Antibody Fv variants against a Carnobacterium DUF771 protein

Target, a DUF771 domain-containing protein from Carnobacterium: MALDELVNELIEIKVNEKMHQLKSEMDLFKPFFKINILSDEIEKTPKWIRENLCTDELMKKKLVKKIGGEWHFRNPEIFKYLHDEWWLKK

Starting Fv and initial reference, numbered sequentially along each chain: VH: EVQLLESGGGLVQPGGSLRLSCAASGFTISNYQMSWVRQAPGKGLEWVSSISRLYGITYYADSVKGRFTISRDNSKNTLYLQMNSLRAEDTAVYYCARAPRYSDYSERNQAVWGQGTTVTVSS VL: QAVLTQPASLSASPGASASLTCTLRSGLNVGDDYIYWYQQKPGSPPQYLLRYYSDSYKQQGSGVPSRFSGSKDASANAGILLISGLQSEDEADYYCMINLFGRLVFGGGTKLTVL

The two are predicted to dock like this:
């Protein structure tokens, strides 16, 4: 592999890493965000989140809703609920 | 190199106030959950406060709610702890700590602690 | 009831293994959390050792020897830090922690003596 090709490959890797980070950060400003962002922030798997948080109770509380077949979580209210109410009842 | 450096500790009388600072270098503090953790002499680790990386949501231990305020200044890459109405039981070494991002397993994404700054509350 | 319970002390011989436990209280499930482990020597800040969720989802701290490893005992509802091939420098306080929705919950710590 020529040096130019190696340098371009390293640049592409770095650009792709930065682009992924920026897209994730922009999604955090939306009024709702998807399960992977929540999973990363609360350190629970998507499976745990679906089983424990995608419930009729939390839909009635307007903390979660399903849009286009995907679960969405109200930003930032879901975090306050988890910290202040959910775990303390266990 | 990722580093956290605390400052602002000292001797203060009960009822007094102090502001601790934690200067971060080698990373952007708004990309991580940041926390203050304290350790009283001869005791274990006690969580004091956290600020989330998302909208900067703040959390406090019951023992400090209403008296302490965590904040960050992203332009200075610095975390703060404003401590008011200090009590003798607040005497401790105060550590600034960075949590790793959940889904990142790279060597750069690890928990990081500062060296600590000592707060002594005594009459 | 404490959220995380660790034995206060543990002794083991050089070259042997030590198994440090971190038990979650009733109502919490060890399978649901990363268990973080920290080492602290006198006069020093805590040092990150590792975090363990499962064999597929774990992280060794930078520069931490492979003789430090994490696991879980689901029947005991406990995280485990295994230190094999004990060395005198492993004598320290060890803390477990979980991140409970923004709250960092620490165990009381285990003082490991190597004799």
């Amino acid at each position: 592999m020529a040096l130019d090709e190696l340098v371009n490959e390293l640049i592409e890797i770095k650009v792709n890493e930065k682009m992924h980070q920026l897209k994730s950060e922009m999604d955090l400003f939306k009024p709702f965000f998807k399960i992977n962002i929540l999973s990363d922030e609360i350190e629970k798997t998507p499976k745990w989140i679906r089983e424990n948080l995608c419930t009729d109770e939390l839909m009635k509380k307007k903390l979660v809703k399903k849009i286009g077949g995907e679960w969405h979580f109200r930003n930032p209210e879901i975090f306050k609920y988890l910290h202040d109410e959910w775990w303390l009842k266990k | 190199e990722v580093q956290l450096l605390e400052s602002g500790g000292g001797l203060v009388q009960p009822g007094g106030s102090l502001r601790l600072s934690c200067a971060a270098s080698g990373f952007t503090i708004s990309n991580y959950q940041m926390s203050w953790v304290r350790q009283a002499p001869g005791k274990g680790l006690e969580w004091v406060s956290s600020i989330s990386r998302l909208y900067g949501i703040t959390y406090y231990a019951d023992s400090v709610k209403g008296r302490f305020t965590i904040s960050r200044d992203n332009s200075k890459n610095t975390l703060y702890l404003q401590m008011n109405s200090l009590r003798a039981e607040d005497t401790a070494v105060y550590y600034c700590a960075r949590a790793p991002r959940y889904s990142d397993y790279s060597e750069r994404n690890q928990a990081v602690w500062g060296q600590g700054t000592t707060v002594t509350v005594s009459s | 009831q404490a959220v995380l319970t660790q034995p206060a002390s543990l002794s083991a011989s050089p070259g042997a293994s030590a198994s440090l436990t971190c038990t979650l209280r009733s109502g919490l499930n060890v399978g649901d959390d990363y268990i973080y482990w920290y080492q602290q020597k006198p006069g020093s800040p805590p040092q990150y050792l590792l975090r363990y969720y499962s064999d597929s989802y774990k992280q060794q701290g930078s520069g931490v020897p492979s003789r430090f490893s994490g696991s879980k005992d689901a029947s005991a509802n406990a995280g485990i830090l295994l230190i094999s091939g004990l060395q005198s420098e492993d004598e320290a306080d060890y803390y477990c922690m979980i991140n409970l929705f923004g709250r960092l919950v620490f165990g009381g710590g285990t003082k490991l003596t190597v004799l």

All structures and binding outcomes here are computed predictions, not experimental measurements.

1. VH p.Leu54Thr with VL p.Phe101Pro ranks far worse than the reference. VH Leu54 lies against target Glu41, while VL Phe101 sits among target Ile42, Lys44, Trp48, Leu82, Trp86 and Trp87, its backbone hydrogen-bonded to His83. Proline removes both the ring and the backbone NH, a plausible cause, but the variant has no reliable pose in which to check this.

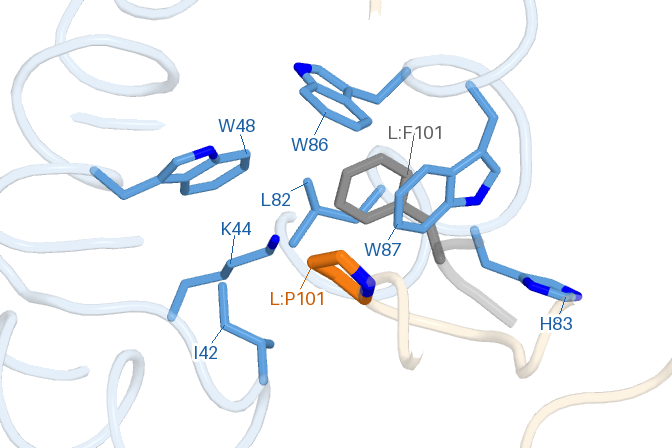
VL p.Phe101Pro, with the old side chain gray, the new one orange, and target residues including Ile42, Trp48 and Trp86 blue. In every panel, a dashed line is a polar contact in that particular model; only those that persist from model to model count as bonds in the text.

2. VL p.Asn99His with VL p.Phe101Asp is a far poorer predicted binder. VL Asn99 only grazes target Glu43, so the likelier cost is putting a carboxylate in the largely hydrophobic site of VL Phe101. The complex is again too uncertain to assign new contacts.

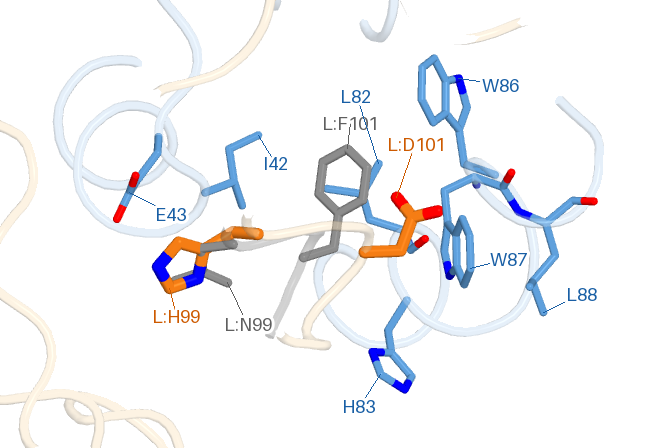
VL p.Phe101Asp and VL p.Asn99His laid onto the earlier pose, near target Ile42, Glu43, Leu82 and Trp86.

3. VH p.Leu54Lys with VH p.Tyr55Phe ranks better and becomes the reference. VH residue 54 moves from target Glu41 to Leu28. VH Phe55 keeps the tyrosine's contacts with target Leu28 and Asn75 and adds Phe33, Ile37, Glu41 and Phe79, suggesting that the ring fits this mostly nonpolar patch better without a hydroxyl. VH Ser52 and VH Arg53 gain hydrogen bonds and VH Arg101 a salt bridge to target Glu43, although VL Asp32 leaves target Trp48.

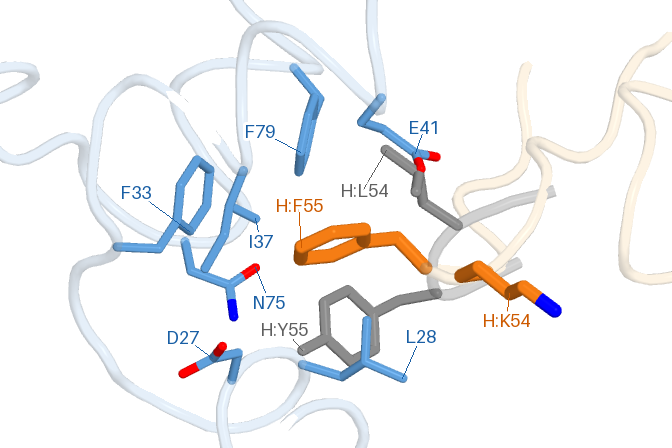
VH p.Tyr55Phe and VH p.Leu54Lys, with the old binder laid onto the new pose, near target Leu28, Phe33, Ile37 and Phe79.

4. VH p.Lys54Leu, VH p.Phe55Tyr, VH p.Glu107Pro and VL p.Tyr34Glu together are strongly disfavored by the calculation. No dependable pose emerges. The first two swaps merely restore the starting design, which has one, so suspicion falls on the others. Neither VH Glu107 nor VL Tyr34 steadily touches the target, and an indirect effect on loop shape is possible.

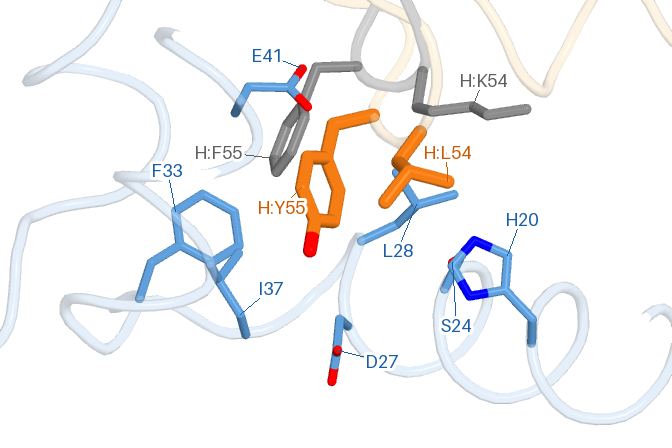
VH p.Phe55Tyr and VH p.Lys54Leu beside target Leu28, Phe33, Ile37 and Glu41.

5. With VL p.Asp33Tyr and VL p.Arg103Ile, predicted binding is much weaker. VL Asp33 gives up a salt bridge to target Lys44, and the tyrosine finds no lasting partner. VL Ile103 still touches target His83 but lacks the arginine's hydrogen bond to it and its packing against Trp87. The backbone bond from VL Phe101 to target His83 also goes. Either swap could contribute.

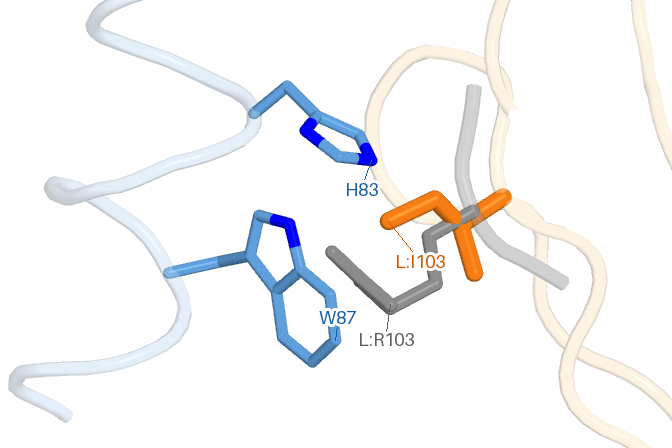
VL p.Arg103Ile beside target His83 and Trp87.

6. VH p.Phe55Tyr with VH p.Gln110Glu ranks far worse. The tyrosine retains target Leu28 and Glu41 but loses Phe33, Ile37, Asn75 and Phe79. VH Ser52 and VH Arg101 also lose their links to target Glu41 and Glu43, respectively. The cost of burying a hydroxyl is a likely reason; VH residue 110 has no stable contact in either form, though its new charge could matter.

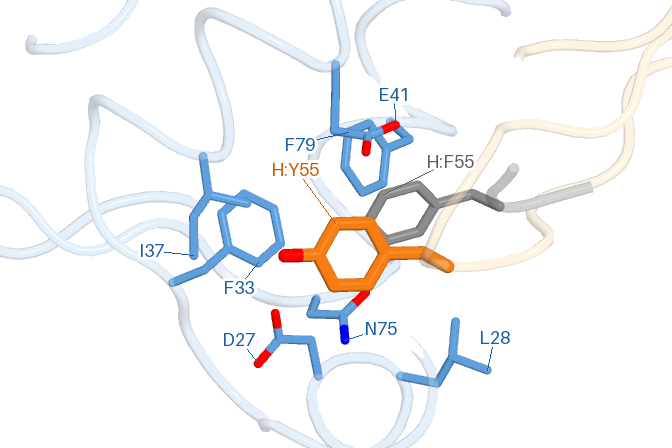
VH p.Phe55Tyr with target Leu28, Phe33, Ile37, Asn75 and Phe79.

7. VL p.Asp32Glu with VL p.Gly102Phe is a better predicted binder, and both swaps enter the reference. Where glycine only brushes target His83, VL Phe102 rests on Ile42, plausibly extending the hydrophobic contact beside VL Phe101. VL Arg103 gains a hydrogen bond to the target His83 backbone. At VL residue 32, a backbone hydrogen bond to target Lys44 fades to a marginal touch, making the new ring the likelier, though unisolated, contributor.

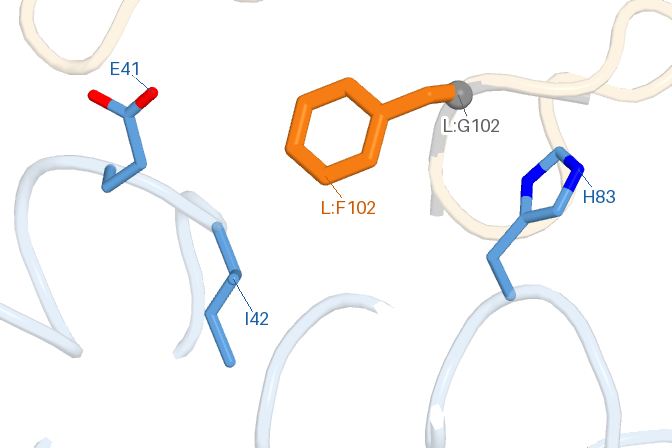
VL p.Gly102Phe near target Glu41, Ile42 and His83.

8. VH p.Phe55Tyr with VL p.Glu32Asp gives weaker predicted binding. Either acid at VL position 32 scarcely reaches target Lys44. The tyrosine again loses target Phe33, Ile37, Asn75 and Phe79, strengthening the inference that this patch prefers an unsubstituted ring.

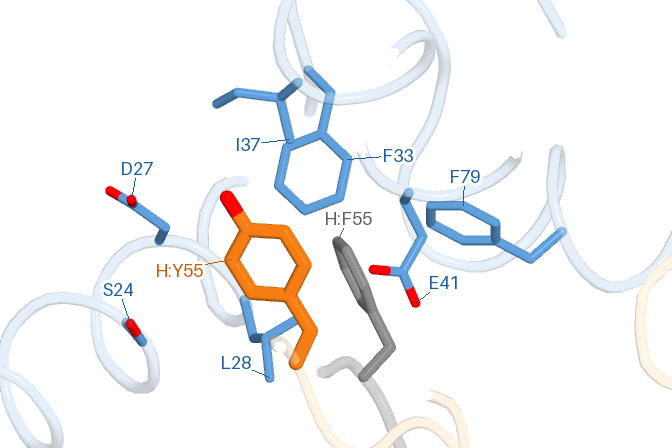
VH p.Phe55Tyr near target Leu28, Phe33, Ile37, Glu41 and Phe79.

9. VH p.Tyr59Phe with VL p.Gly27Ile ranks about the same, and the reference stays. VH Phe59 keeps target His83 and adds Phe79 and Lys80. VL Ile27 exchanges glycine's backbone hydrogen bond with target Lys90 for packing against Trp87 and Lys90, while VL Arg25 leaves target Trp87. Gains and losses may cancel.

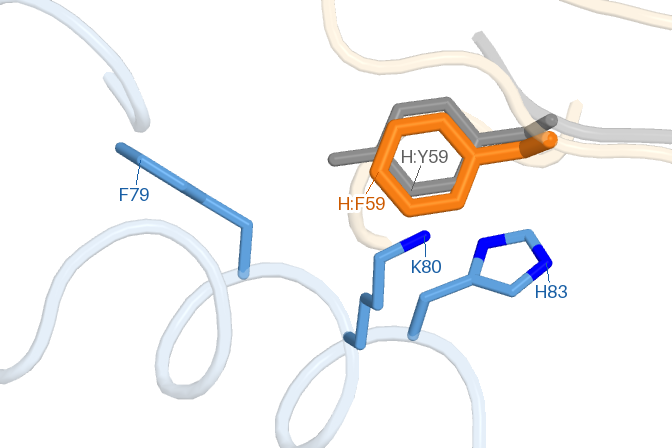
VH p.Tyr59Phe beside target Phe79, Lys80 and His83.

10. VH p.Pro100Ala with VL p.Arg103Ser is disfavored by the calculation. VH residue 100 only skims target Glu43 in both forms. VL Ser103 still hydrogen-bonds to target His83, but loses the arginine's bond to that residue's backbone, its packing against His83 and Trp87, and its salt bridge to Asp84. A short polar group seems unable to replace the long, charged one.

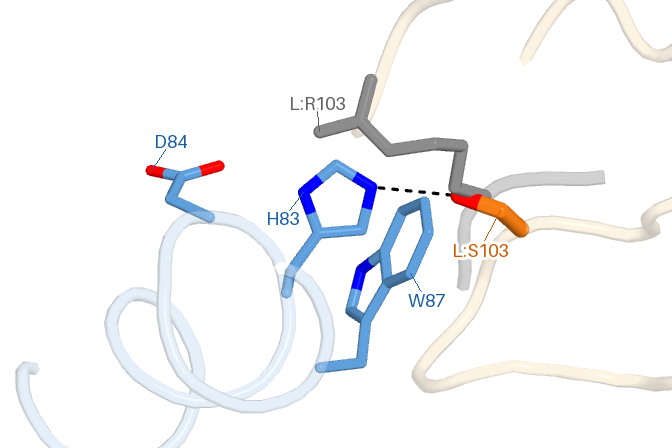
VL p.Arg103Ser with target His83, Asp84 and Trp87.

11. VH p.Ser52Arg with VL p.Leu28Pro is a poorer predicted binder. VH Arg52 replaces a hydrogen bond to target Glu41 with a salt bridge and reaches Phe79, while VL residue 28 stays on target Trp87. VH Lys54 gains contacts too, but VH Phe55 loses target Phe33 and VH Arg53 its bond to the target Asp40 backbone. These mixed changes do not settle the cause; the bulky arginine may displace its neighbors.

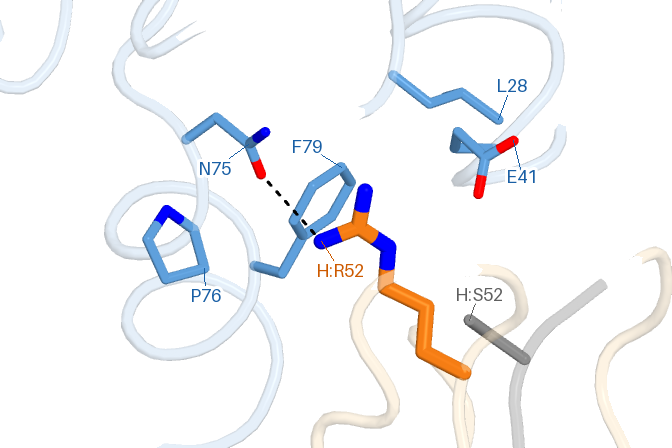
VH p.Ser52Arg near target Glu41, Asn75 and Phe79.

12. With VH p.Thr58Ser and VL p.Phe101Leu, the variant ranks far worse. Leucine keeps target Lys44, Leu82 and Trp86 and adds Ile42, but loses Trp48 and the backbone bond to His83. Hydrophobicity without the aromatic ring appears insufficient, although VH residue 58 also loses its backbone hydrogen bond to target Lys80.

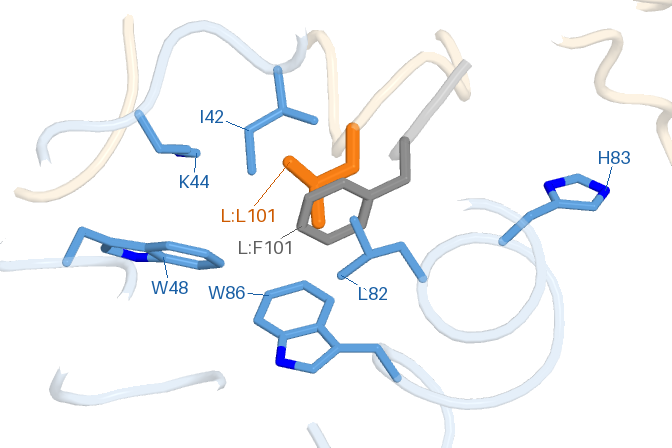
VL p.Phe101Leu among target Ile42, Trp48, Leu82, His83 and Trp86.

13. VL p.Phe101Val and VL p.Arg103Gln make predicted binding much weaker. Valine touches target Ile42, Leu82 and Trp87 but misses Lys44, Trp48 and Trp86, and glutamine only grazes Trp87. Neither position now hydrogen-bonds to target His83, and the Asp84 salt bridge is gone. Both shorter side chains probably contribute.

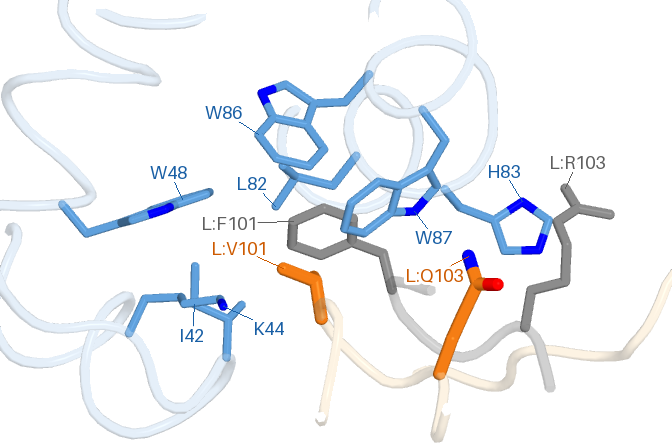
VL p.Phe101Val and VL p.Arg103Gln with target Trp48, Leu82, His83, Trp86 and Trp87.

14. VH p.Arg53Ile with VL p.Arg103Tyr is heavily disfavored by the calculation. Isoleucine lies against target Glu41 and Glu43 but cannot replace the salt bridges to Asp40 and Glu43. Tyrosine retains only target Trp87, losing His83 and Asp84. Each swap removes a positive charge from acidic partners, which may explain the drop.

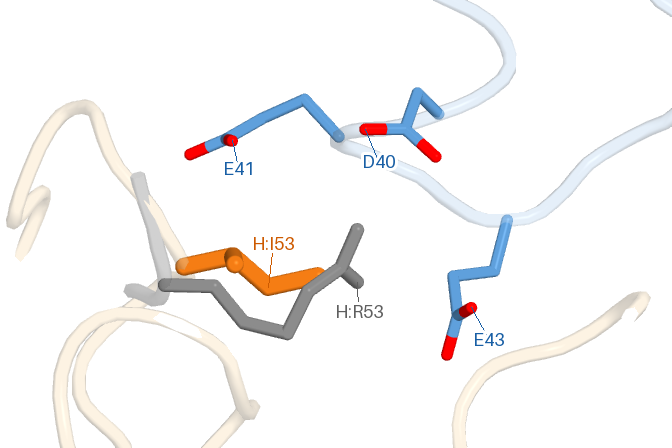
VH p.Arg53Ile beside target Asp40, Glu41 and Glu43.

15. VH p.Thr58Gly, VH p.Tyr102Lys, VL p.Leu28Ile and VL p.Tyr34Trp give stronger predicted binding and all enter the reference. The contacts do not explain the gain. VH Lys102 keeps the tyrosine's packing and backbone bond with target Glu43, VL Ile28 stays on target Trp87, VL residue 34 still has no steady partner, and VH Gly58 loses the bond to target Lys80. Added positive charge near the acidic patch is one possibility.

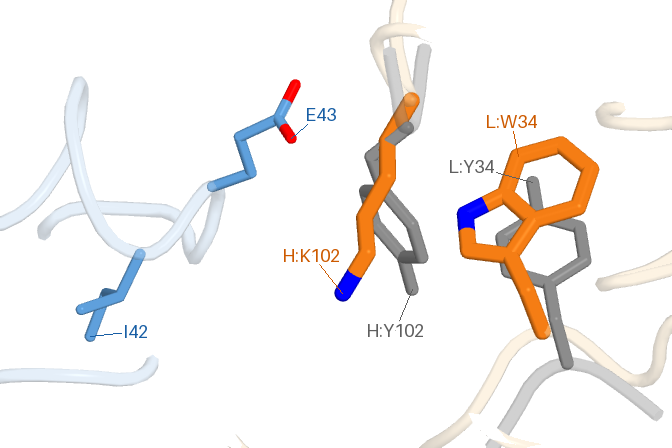
VH p.Tyr102Lys and VL p.Tyr34Trp with target Ile42 and Glu43.

16. VH p.Ile29Leu with VL p.Asp33Val leaves predicted binding essentially unchanged, and neither is kept. VH residue 29 has no consistent contact either way, and VL Asp33 has only a faint touch on target Lys44 to lose. VL Arg103 gains a salt bridge to target Asp84, perhaps offsetting contacts lost by VL Val3 and VL Glu32.

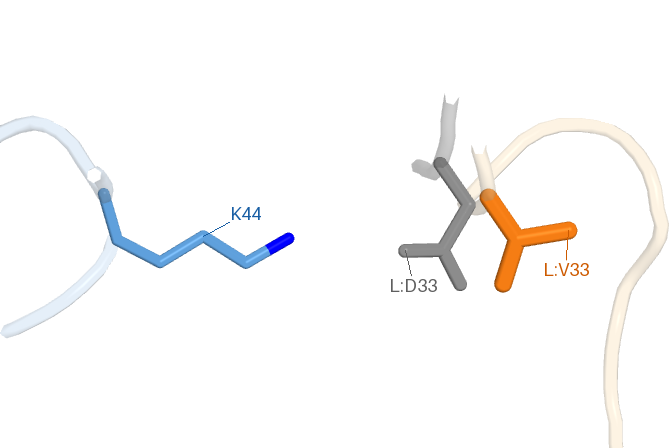
VL p.Asp33Val near target Lys44.

The best design is variant 15, which carries the swaps of variants 3, 7 and 15 and is a far better predicted binder than the start, with a confidently modelled interface: VH: EVQLLESGGGLVQPGGSLRLSCAASGFTISNYQMSWVRQAPGKGLEWVSSISRKFGIGYYADSVKGRFTISRDNSKNTLYLQMNSLRAEDTAVYYCARAPRKSDYSERNQAVWGQGTTVTVSS VL: QAVLTQPASLSASPGASASLTCTLRSGINVGEDWIYWYQQKPGSPPQYLLRYYSDSYKQQGSGVPSRFSGSKDASANAGILLISGLQSEDEADYYCMINLFFRLVFGGGTKLTVL

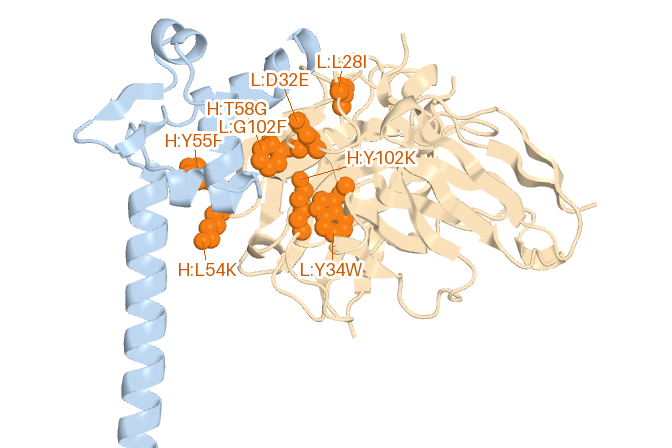
The final complex, with the target pale blue, the binder pale orange, and side chains that differ from the start as orange spheres.

The predictions favor phenylalanine on two hydrophobic patches, though swaps come in groups and individual preferences remain inferences. VL Phe101 fills the site formed by target Ile42, Lys44, Trp48, Leu82 and Trp86, with VL Phe102 alongside on target Ile42. VH Phe55 covers the patch around target Leu28, Phe33, Ile37 and Phe79.

They also favor positive charge facing target Asp40, Glu41 and Glu43, supplied by VH Arg53, Lys54 and Arg101, with a small hydrogen-bonding serine at VH position 52. At VL position 103 they favor arginine, whose long side chain hydrogen-bonds to target His83 while lying against it and Trp87.

The calculation disfavors every variant that puts proline, aspartate, leucine or valine at VL position 101, restores tyrosine at VH position 55, puts arginine at VH position 52, or replaces VH Arg53 or VL Arg103.